# Substitutions in a minibinder against a Stenotrophomonas toxin domain

## The starting design

The target was a polymorphic toxin type 50 domain-containing protein from Stenotrophomonas, possibly just one domain of it, and the binder was a helical protein of 82 residues. All structures and binding effects here were computed, and however reasonable they look, none was measured.

Target: MFNSDVDPSELLAGVHSGKCPVVGNGSRGNPIVEFGRPISVDGTTGQAVTRGQIHYSKNGAHIVPDARK

Starting binder: SNDDEEPAEIFSVLRKELKGNPKKAEKIYEEFKKLSTEEQIELFKKLVKEIIGVDASKFEDEYLEGMALLLYHVLKFIKENQ

The predicted pose of the binder on its target:
Amino acid sequence: MFNSDVDPSELLAGVHSGKCPVVGNGSRGNPIVEFGRPISVDGTTGQAVTRGQIHYSKNGAHIVPDARK
Amino acid sequence: SNDDEEPAEIFSVLRKELKGNPKKAEKIYEEFKKLSTEEQIELFKKLVKEIIGVDASKFEDEYLEGMALLLYHVLKFIKENQ
């Protein structure tokens, strides 16, 4: 779940504009992006999450917060 | 390792080159948008080889799918925000 001050459309624009770098890959090559700011909170540790994994579909994309290091 | 760059590092170099050559990026976008997912993966590999000199076939196609889709959306962004 995203923090209330986060707009997923702005996050995606940062990905596609190159403002936010790709720093790794998930399954099926899903890009993992470093947003450089808190976007969510890890429900297990309570720590801020600054990365997200991009899941593309035929109609668009969505971001899943990625708490892993 | 530095010598075996992750797909993310390869993509960073590819994006930088295409951003510096927007006319080329537009031509590639027009080709990309006509292609199936499998064809987009093959075009992605071709571009990596031509622009960077890296043989991306060492990665499984399934692993490259997300990066090819990312490239497509980056190209789309460049065109739409010119």
């Amino acid at each position: 779940m995203f923090n209330s001050d986060v707009d997923p459309s702005e996050l995606l624009a940062g990905v596609h504009s190159g403002k936010c770098p790709v720093v790794g890959n998930g399954s099926r090559g899903n890009p993992i992006v470093e947003f450089g700011r808190p976007i969510s909170v890890d429900g297990t540790t309570g720590q801020a999450v600054t990365r997200g994994q991009i899941h593309y579909s035929k109609n668009g994309a969505h971001i899943v917060p990625d708490a892993r290091k | 390792s530095n010598d075996d760059e992750e797909p993310a590092e390869i993509f960073s170099v590819l994006r930088k080159e295409l951003k510096g050559n927007p006319k080329k990026a537009e031509k590639i976008y027009e080709e990309f948008k006509k292609l199936s997912t499998e064809e987009q993966i093959e075009l992605f590999k071709k571009l990596v080889k031509e622009i960077i000199g890296v043989d991306a076939s060492k990665f499984e196609d399934e692993y490259l799918e997300g990066m090819a889709l990312l490239l497509y959306h980056v190209l789309k962004f460049i065109k739409e925000n010119q």

The binder rested on the target through two helices. In helix 1, Ala8 and Phe11 lay against target Val22, while Arg15 hydrogen-bonded to the backbone of target Val15. Helix 4 ran from target Arg28, which formed a salt bridge with binder Glu65, across target Pro31 and Tyr56 to His16 and Ser17.

Each step altered the parent sequence, meaning the best design so far, and was compared with it.

## Step 1: K19N

Binder Lys19, in helix 1, only grazed target Ser17. Replacing it with asparagine was predicted to weaken binding, so the substitution was dropped. Asn19 hydrogen-bonded to the backbone of target His16 and Ser17, but the pose shifted, adding contacts elsewhere and separating binder Met67 from target Pro31. These mixed changes offered no clear explanation.

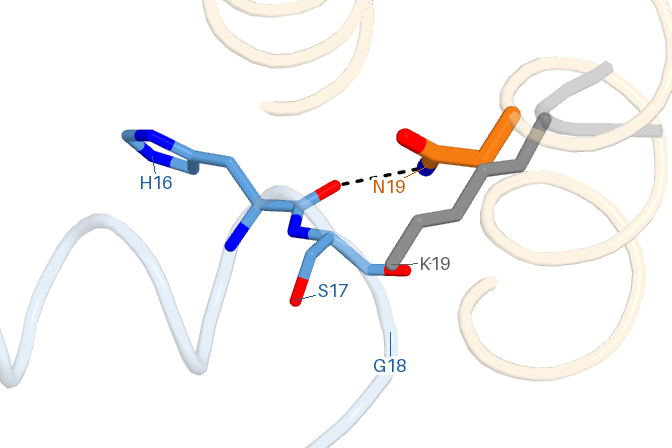
K19N near target His16, Ser17 and Gly18, with the old binder laid onto the new pose (old side chain gray, new one orange, target residues blue). These views use one predicted model apiece and draw its polar contacts as dashes; a bond that most other predictions lack is treated as absent in the text.

## Step 2: E65D

Binder Glu65, in helix 4, held the salt bridge to target Arg28. With aspartate there, computed binding went down, and glutamate stayed. Asp65 made no lasting contact with the target. It had the same charge but was one methylene shorter, probably too short to reach the arginine.

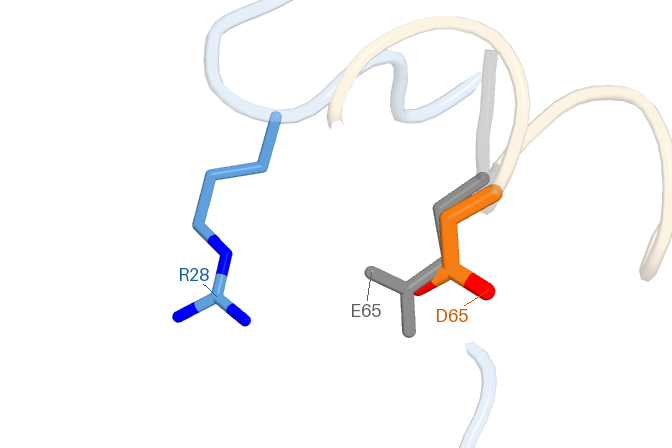
E65D beside target Arg28.

## Step 3: G66M

Binder Gly66, in helix 4, brushed target residues Arg28 through Pro31, as well as Tyr56. Methionine was predicted to be neutral and was not adopted. Met66 settled against target Gly29 and Asn30, and other contacts appeared, but binder Met67 lost target Pro31. Gains and losses may have cancelled.

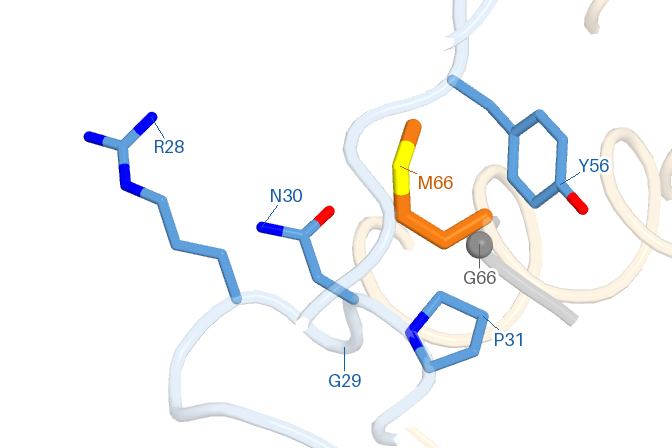
G66M with target Arg28, Gly29, Asn30, Pro31 and Tyr56.

## Step 4: S12N

Binder Ser12, in helix 1, had no consistent partner on the target. Asparagine was predicted to strengthen binding, and this variant became the parent sequence. Asn12 lay against target Pro21 and Val22 and hydrogen-bonded to the Val22 backbone, while binder Ala8 and Arg15 also gained contacts. The longer amide probably reached a backbone group that serine could not.

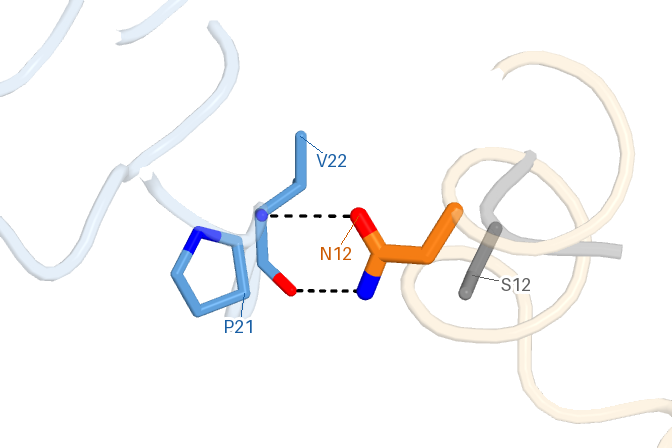
S12N next to target Pro21 and Val22.

## Step 5: R15Q and K19N

In helix 1, binder Arg15 hydrogen-bonded to the backbone of target Val15 and Cys20 and touched Gly18, while binder Lys19 now bonded to the target's Ser17 backbone. Predicted binding was stronger with the pair of substitutions, and both entered the parent sequence.

Gln15 kept the target Val15 and Gly18 contacts and exchanged the Cys20 bond for one to the His16 backbone. Asn19 preserved the bond to target Ser17. Compact, neutral amides may suit this stretch of backbone, but neither substitution could be credited alone. K19N had been computed to be unfavorable in an earlier parent sequence, so its effect may depend on its neighbors.

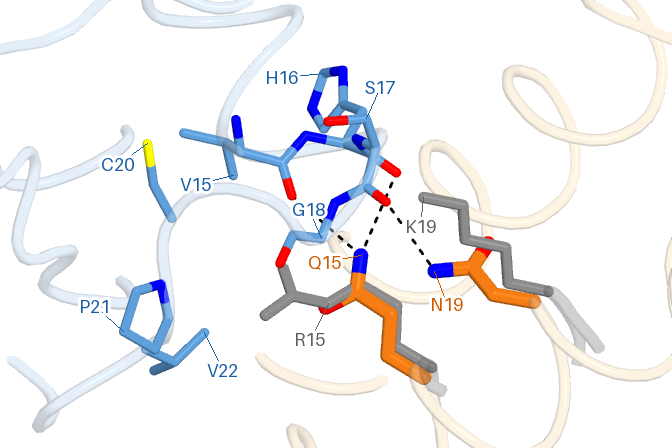
R15Q and K19N with target Val15, His16, Ser17, Gly18, Cys20, Pro21 and Val22.

## Step 6: L69M

Binder Leu69, in helix 4, leaned on target Tyr56. Methionine left computed binding about the same, so leucine remained. Met69 met the same ring, suggesting that either hydrophobic side chain could cover it.

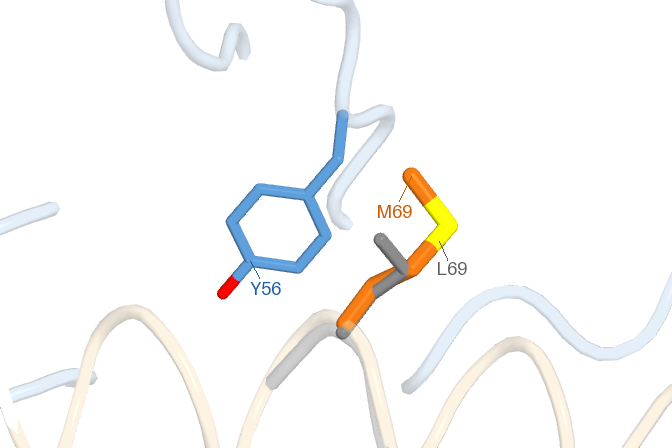
L69M against target Tyr56.

## Step 7: Q15E

Binder Gln15 hydrogen-bonded to the backbone of target Val15 and His16 and touched Gly18. Glutamate was predicted to be strongly deleterious and was discarded. Glu15 lost both bonds, bonding to the target's Gly18 backbone instead. Although shaped like glutamine, charged glutamate cannot donate hydrogen bonds, and its negative charge probably sat poorly near the backbone carbonyls of the target helix.

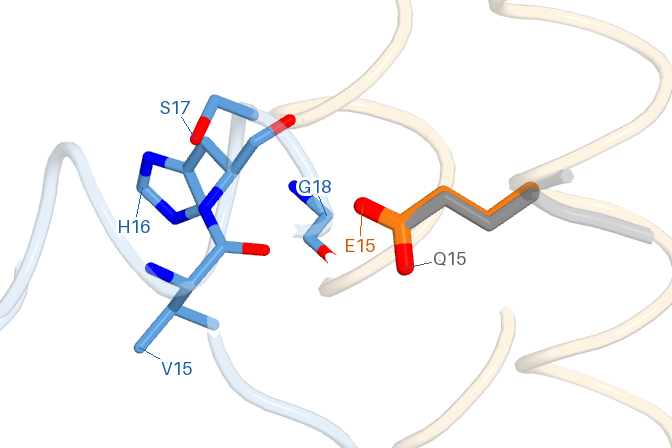
Q15E with target Val15, His16, Ser17 and Gly18.

## Step 8: F77M

Binder Phe77, late in helix 4, covered target Ala13, His16 and Ser17. The change to methionine was computed to be unfavorable, and phenylalanine was retained. Met77 reached the same residues, so the identity of the partners did not explain the result. A broad, rigid ring may fit this helical surface more closely than a flexible chain.

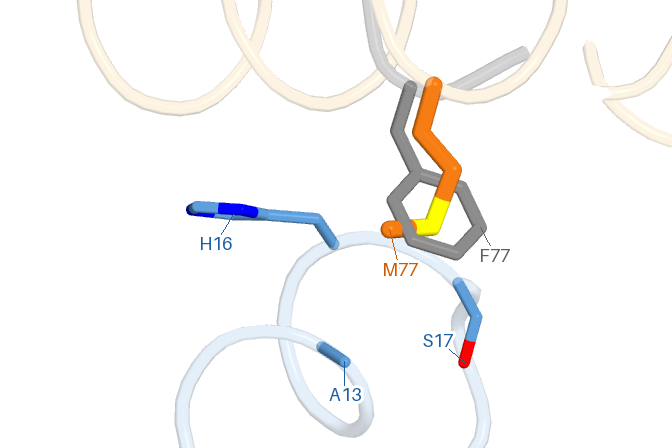
F77M over target Ala13, His16 and Ser17.

## Step 9: I52V and G66N

Binder Ile52, in helix 3, had no regular contact with the target, and binder Gly66 lightly touched target Gly29 and Pro31. Together the substitutions made little difference to predicted binding, and neither was kept. Val52 also stayed clear of the target, while Asn66 hydrogen-bonded to the backbone of target Arg28 and met Gly29 and Asn30. As in step 3, extra contact here brought no evident benefit.

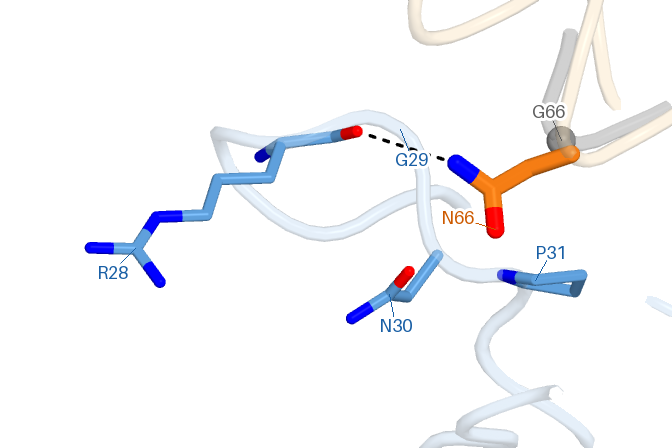
G66N with target Arg28, Gly29, Asn30 and Pro31.

## Step 10: P7T and Y63E

Binder Pro7, in helix 1, lacked a stable target contact, whereas Tyr63, in helix 4, rested on target Asn25. Computed binding fell sharply with the pair, and the parent sequence stood. Thr7 hydrogen-bonded to target Asn25, but Glu63 only skimmed target Gly29. Binder Gln15, Asn19 and Glu62 also lost contacts. Removing the aromatic ring may have unsettled the interface, though P7T could have contributed.

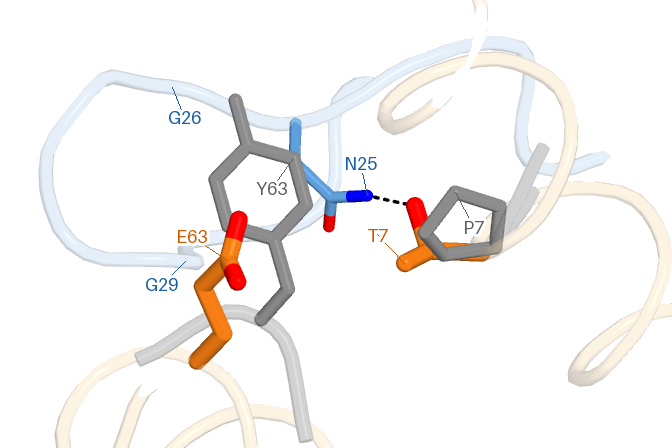
Y63E and P7T near target Asn25, Gly26 and Gly29.

## Step 11: E62D and L70V

In helix 4, binder Glu62 lay along target Arg28, and Leu70 sat against target Pro31 and Tyr56. Shortening both was predicted to weaken binding greatly, so neither change was carried forward. Asp62 scarcely reached the arginine. Val70 kept leucine's partners, but binder Met67 lost target Pro31 and the helix 1 contacts rearranged. Valine may have underfilled the space, although the two effects could not be separated.

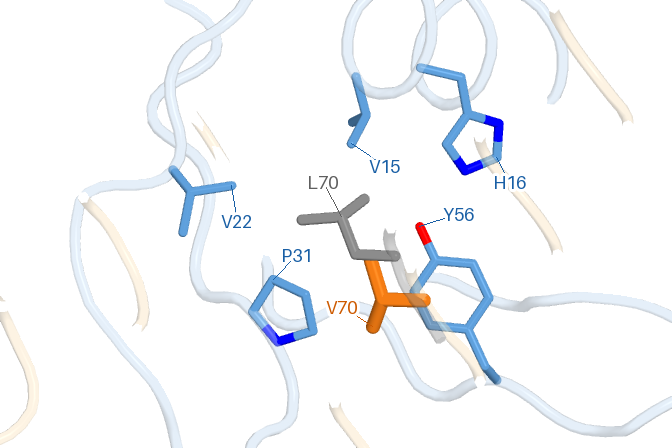
L70V among target Val15, His16, Val22, Pro31 and Tyr56.

## Step 12: L70F

Binder Leu70, against target Pro31 and Tyr56, was next changed alone, to phenylalanine. Predicted binding was much weaker, and leucine stayed. Phe70 added a contact with target Val22, but binder Asn12 lost target Pro21, and binder Gln15 and Asn19 lost their bonds to target His16 and Ser17, respectively. The bulky ring probably disturbed the seating of helix 1.

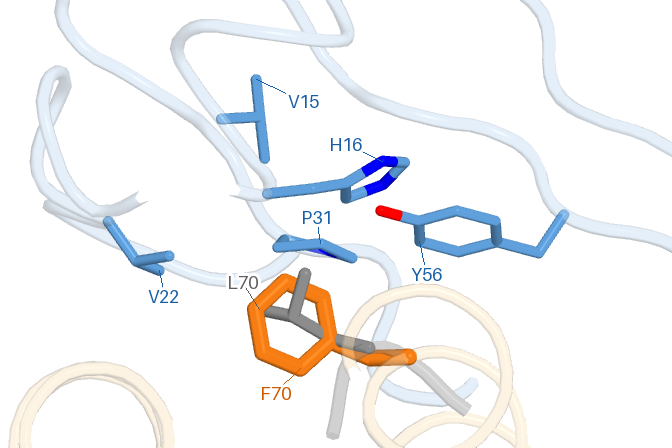
L70F among target Val15, His16, Val22, Pro31 and Tyr56.

## Step 13: L70N

Asparagine then replaced binder Leu70 at the same contact with target Pro31 and Tyr56. This was computed to be highly unfavorable and was set aside. Asn70 kept both partners and hydrogen-bonded to the tyrosine, yet helix 1 contacts again rearranged. The new bond probably could not repay the cost of placing a polar amide in a hydrophobic site. Taken together, the variants suggested a need for both leucine's size and its nonpolar character.

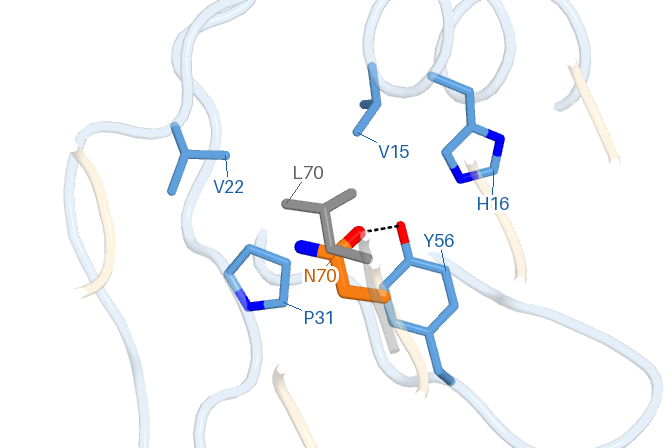
L70N among target Val15, His16, Val22, Pro31 and Tyr56.

## Step 14: P7H and F77S

Binder Pro7 had no settled target partner, while Phe77 spanned target Ala13, His16 and Ser17. The two substitutions together were predicted to be deleterious and were not kept. His7 found no partner either, and Ser77 touched only target His16. Loss of the ring was the likelier cause, in line with step 8, though it was not isolated here.

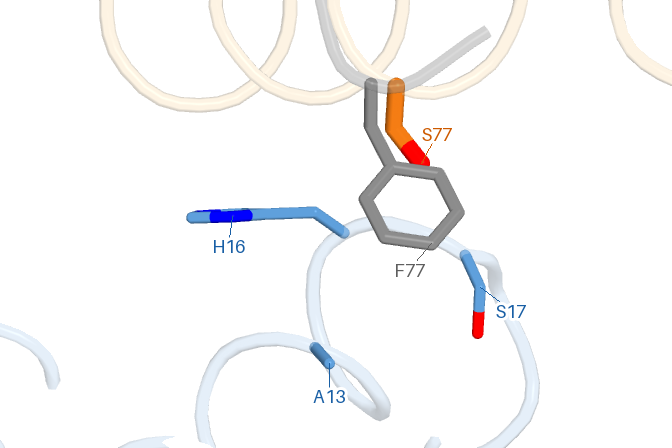
F77S near target Ala13, His16 and Ser17.

## Step 15: H73M

Binder His73, in helix 4, contacted target His16 and Tyr56. Computed binding went down with methionine, leaving histidine in place. Met73 had the same partners, so the reason was uncertain. A flat imidazole may nest better against these target rings.

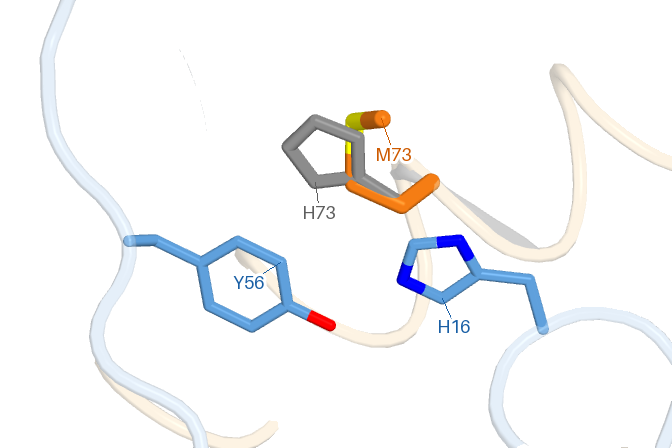
H73M with target His16 and Tyr56.

## Step 16: Q15V

Binder Gln15, bonded to the backbone of target Val15 and His16, was changed to valine. The substitution was predicted to be neutral, and the parent sequence was unchanged. The new side chain lost those bonds and only brushed target Gly18. The bonds therefore seemed dispensable, which pointed to charge as the main problem with glutamate in step 7.

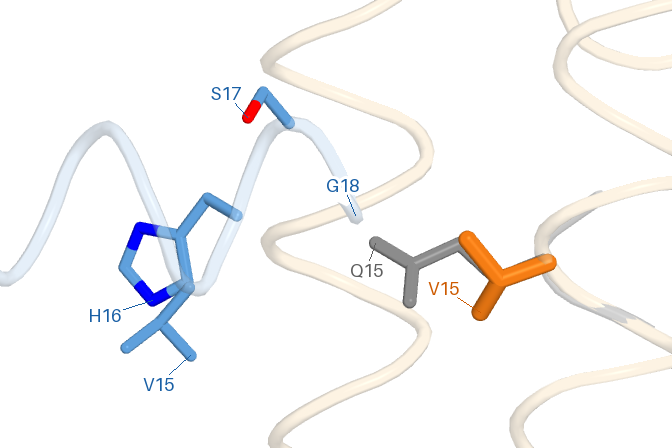
Q15V with target Val15, His16, Ser17 and Gly18.

## Step 17: E62R

Binder Glu62 rested against target Arg28. Reversing its charge with arginine left predicted binding essentially level, and glutamate was kept. Arg62 lay along target Ser27, Arg28 and Gly29 and hydrogen-bonded to the Ser27 backbone. Either charge mattered little here, or the added contacts offset the repulsion.

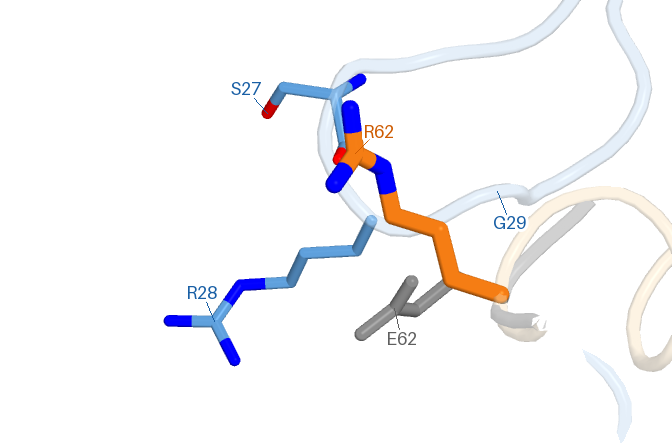
E62R beside target Ser27, Arg28 and Gly29.

## The resulting design

The best design came from step 5 and carried S12N, R15Q and K19N. Its predicted binding was much stronger than that of the starting design, and its interface was modelled with confidence.

Final binder: SNDDEEPAEIFNVLQKELNGNPKKAEKIYEEFKKLSTEEQIELFKKLVKEIIGVDASKFEDEYLEGMALLLYHVLKFIKENQ

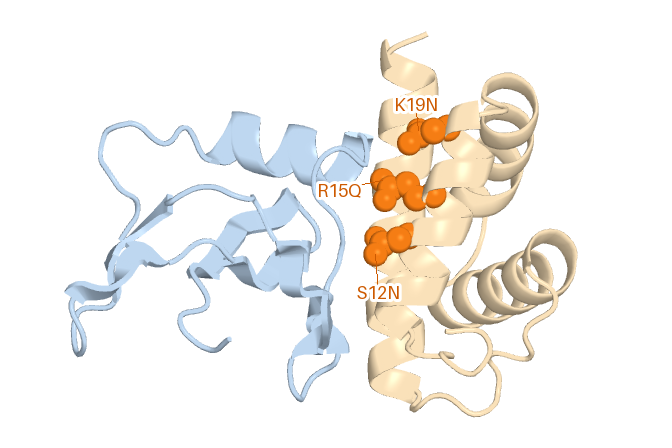
The final complex, with the target pale blue, the binder pale orange and side chains that differ from the start as orange spheres.

## What this target wants from a binder

In helix 1, the predictions favored neutral amides facing the target's backbone. The clearest case was Asn12, against target Pro21 and Val22. Gln15 and Asn19, along target Val15 through Gly18, were supported only as a pair, and position 15 tolerated valine but not glutamate.

In helix 4, they favored a closely fitting leucine at 70 against target Pro31 and Tyr56, with the rings of His73 and Phe77 over target His16. Position 69 accepted leucine or methionine. On less direct evidence, Tyr63 near target Asn25 and a long side chain at 62 were worth keeping. Glutamate was preferred to aspartate at 65 in the starting design, although its salt bridge was not among the final contacts.

The predictions argued against negative charge at binder position 15, a bulkier or polar residue at 70, and removal of the rings at 73 and 77. Nor did they reward contacts for their own sake, since enlarging Gly66 added contacts without improving computed binding.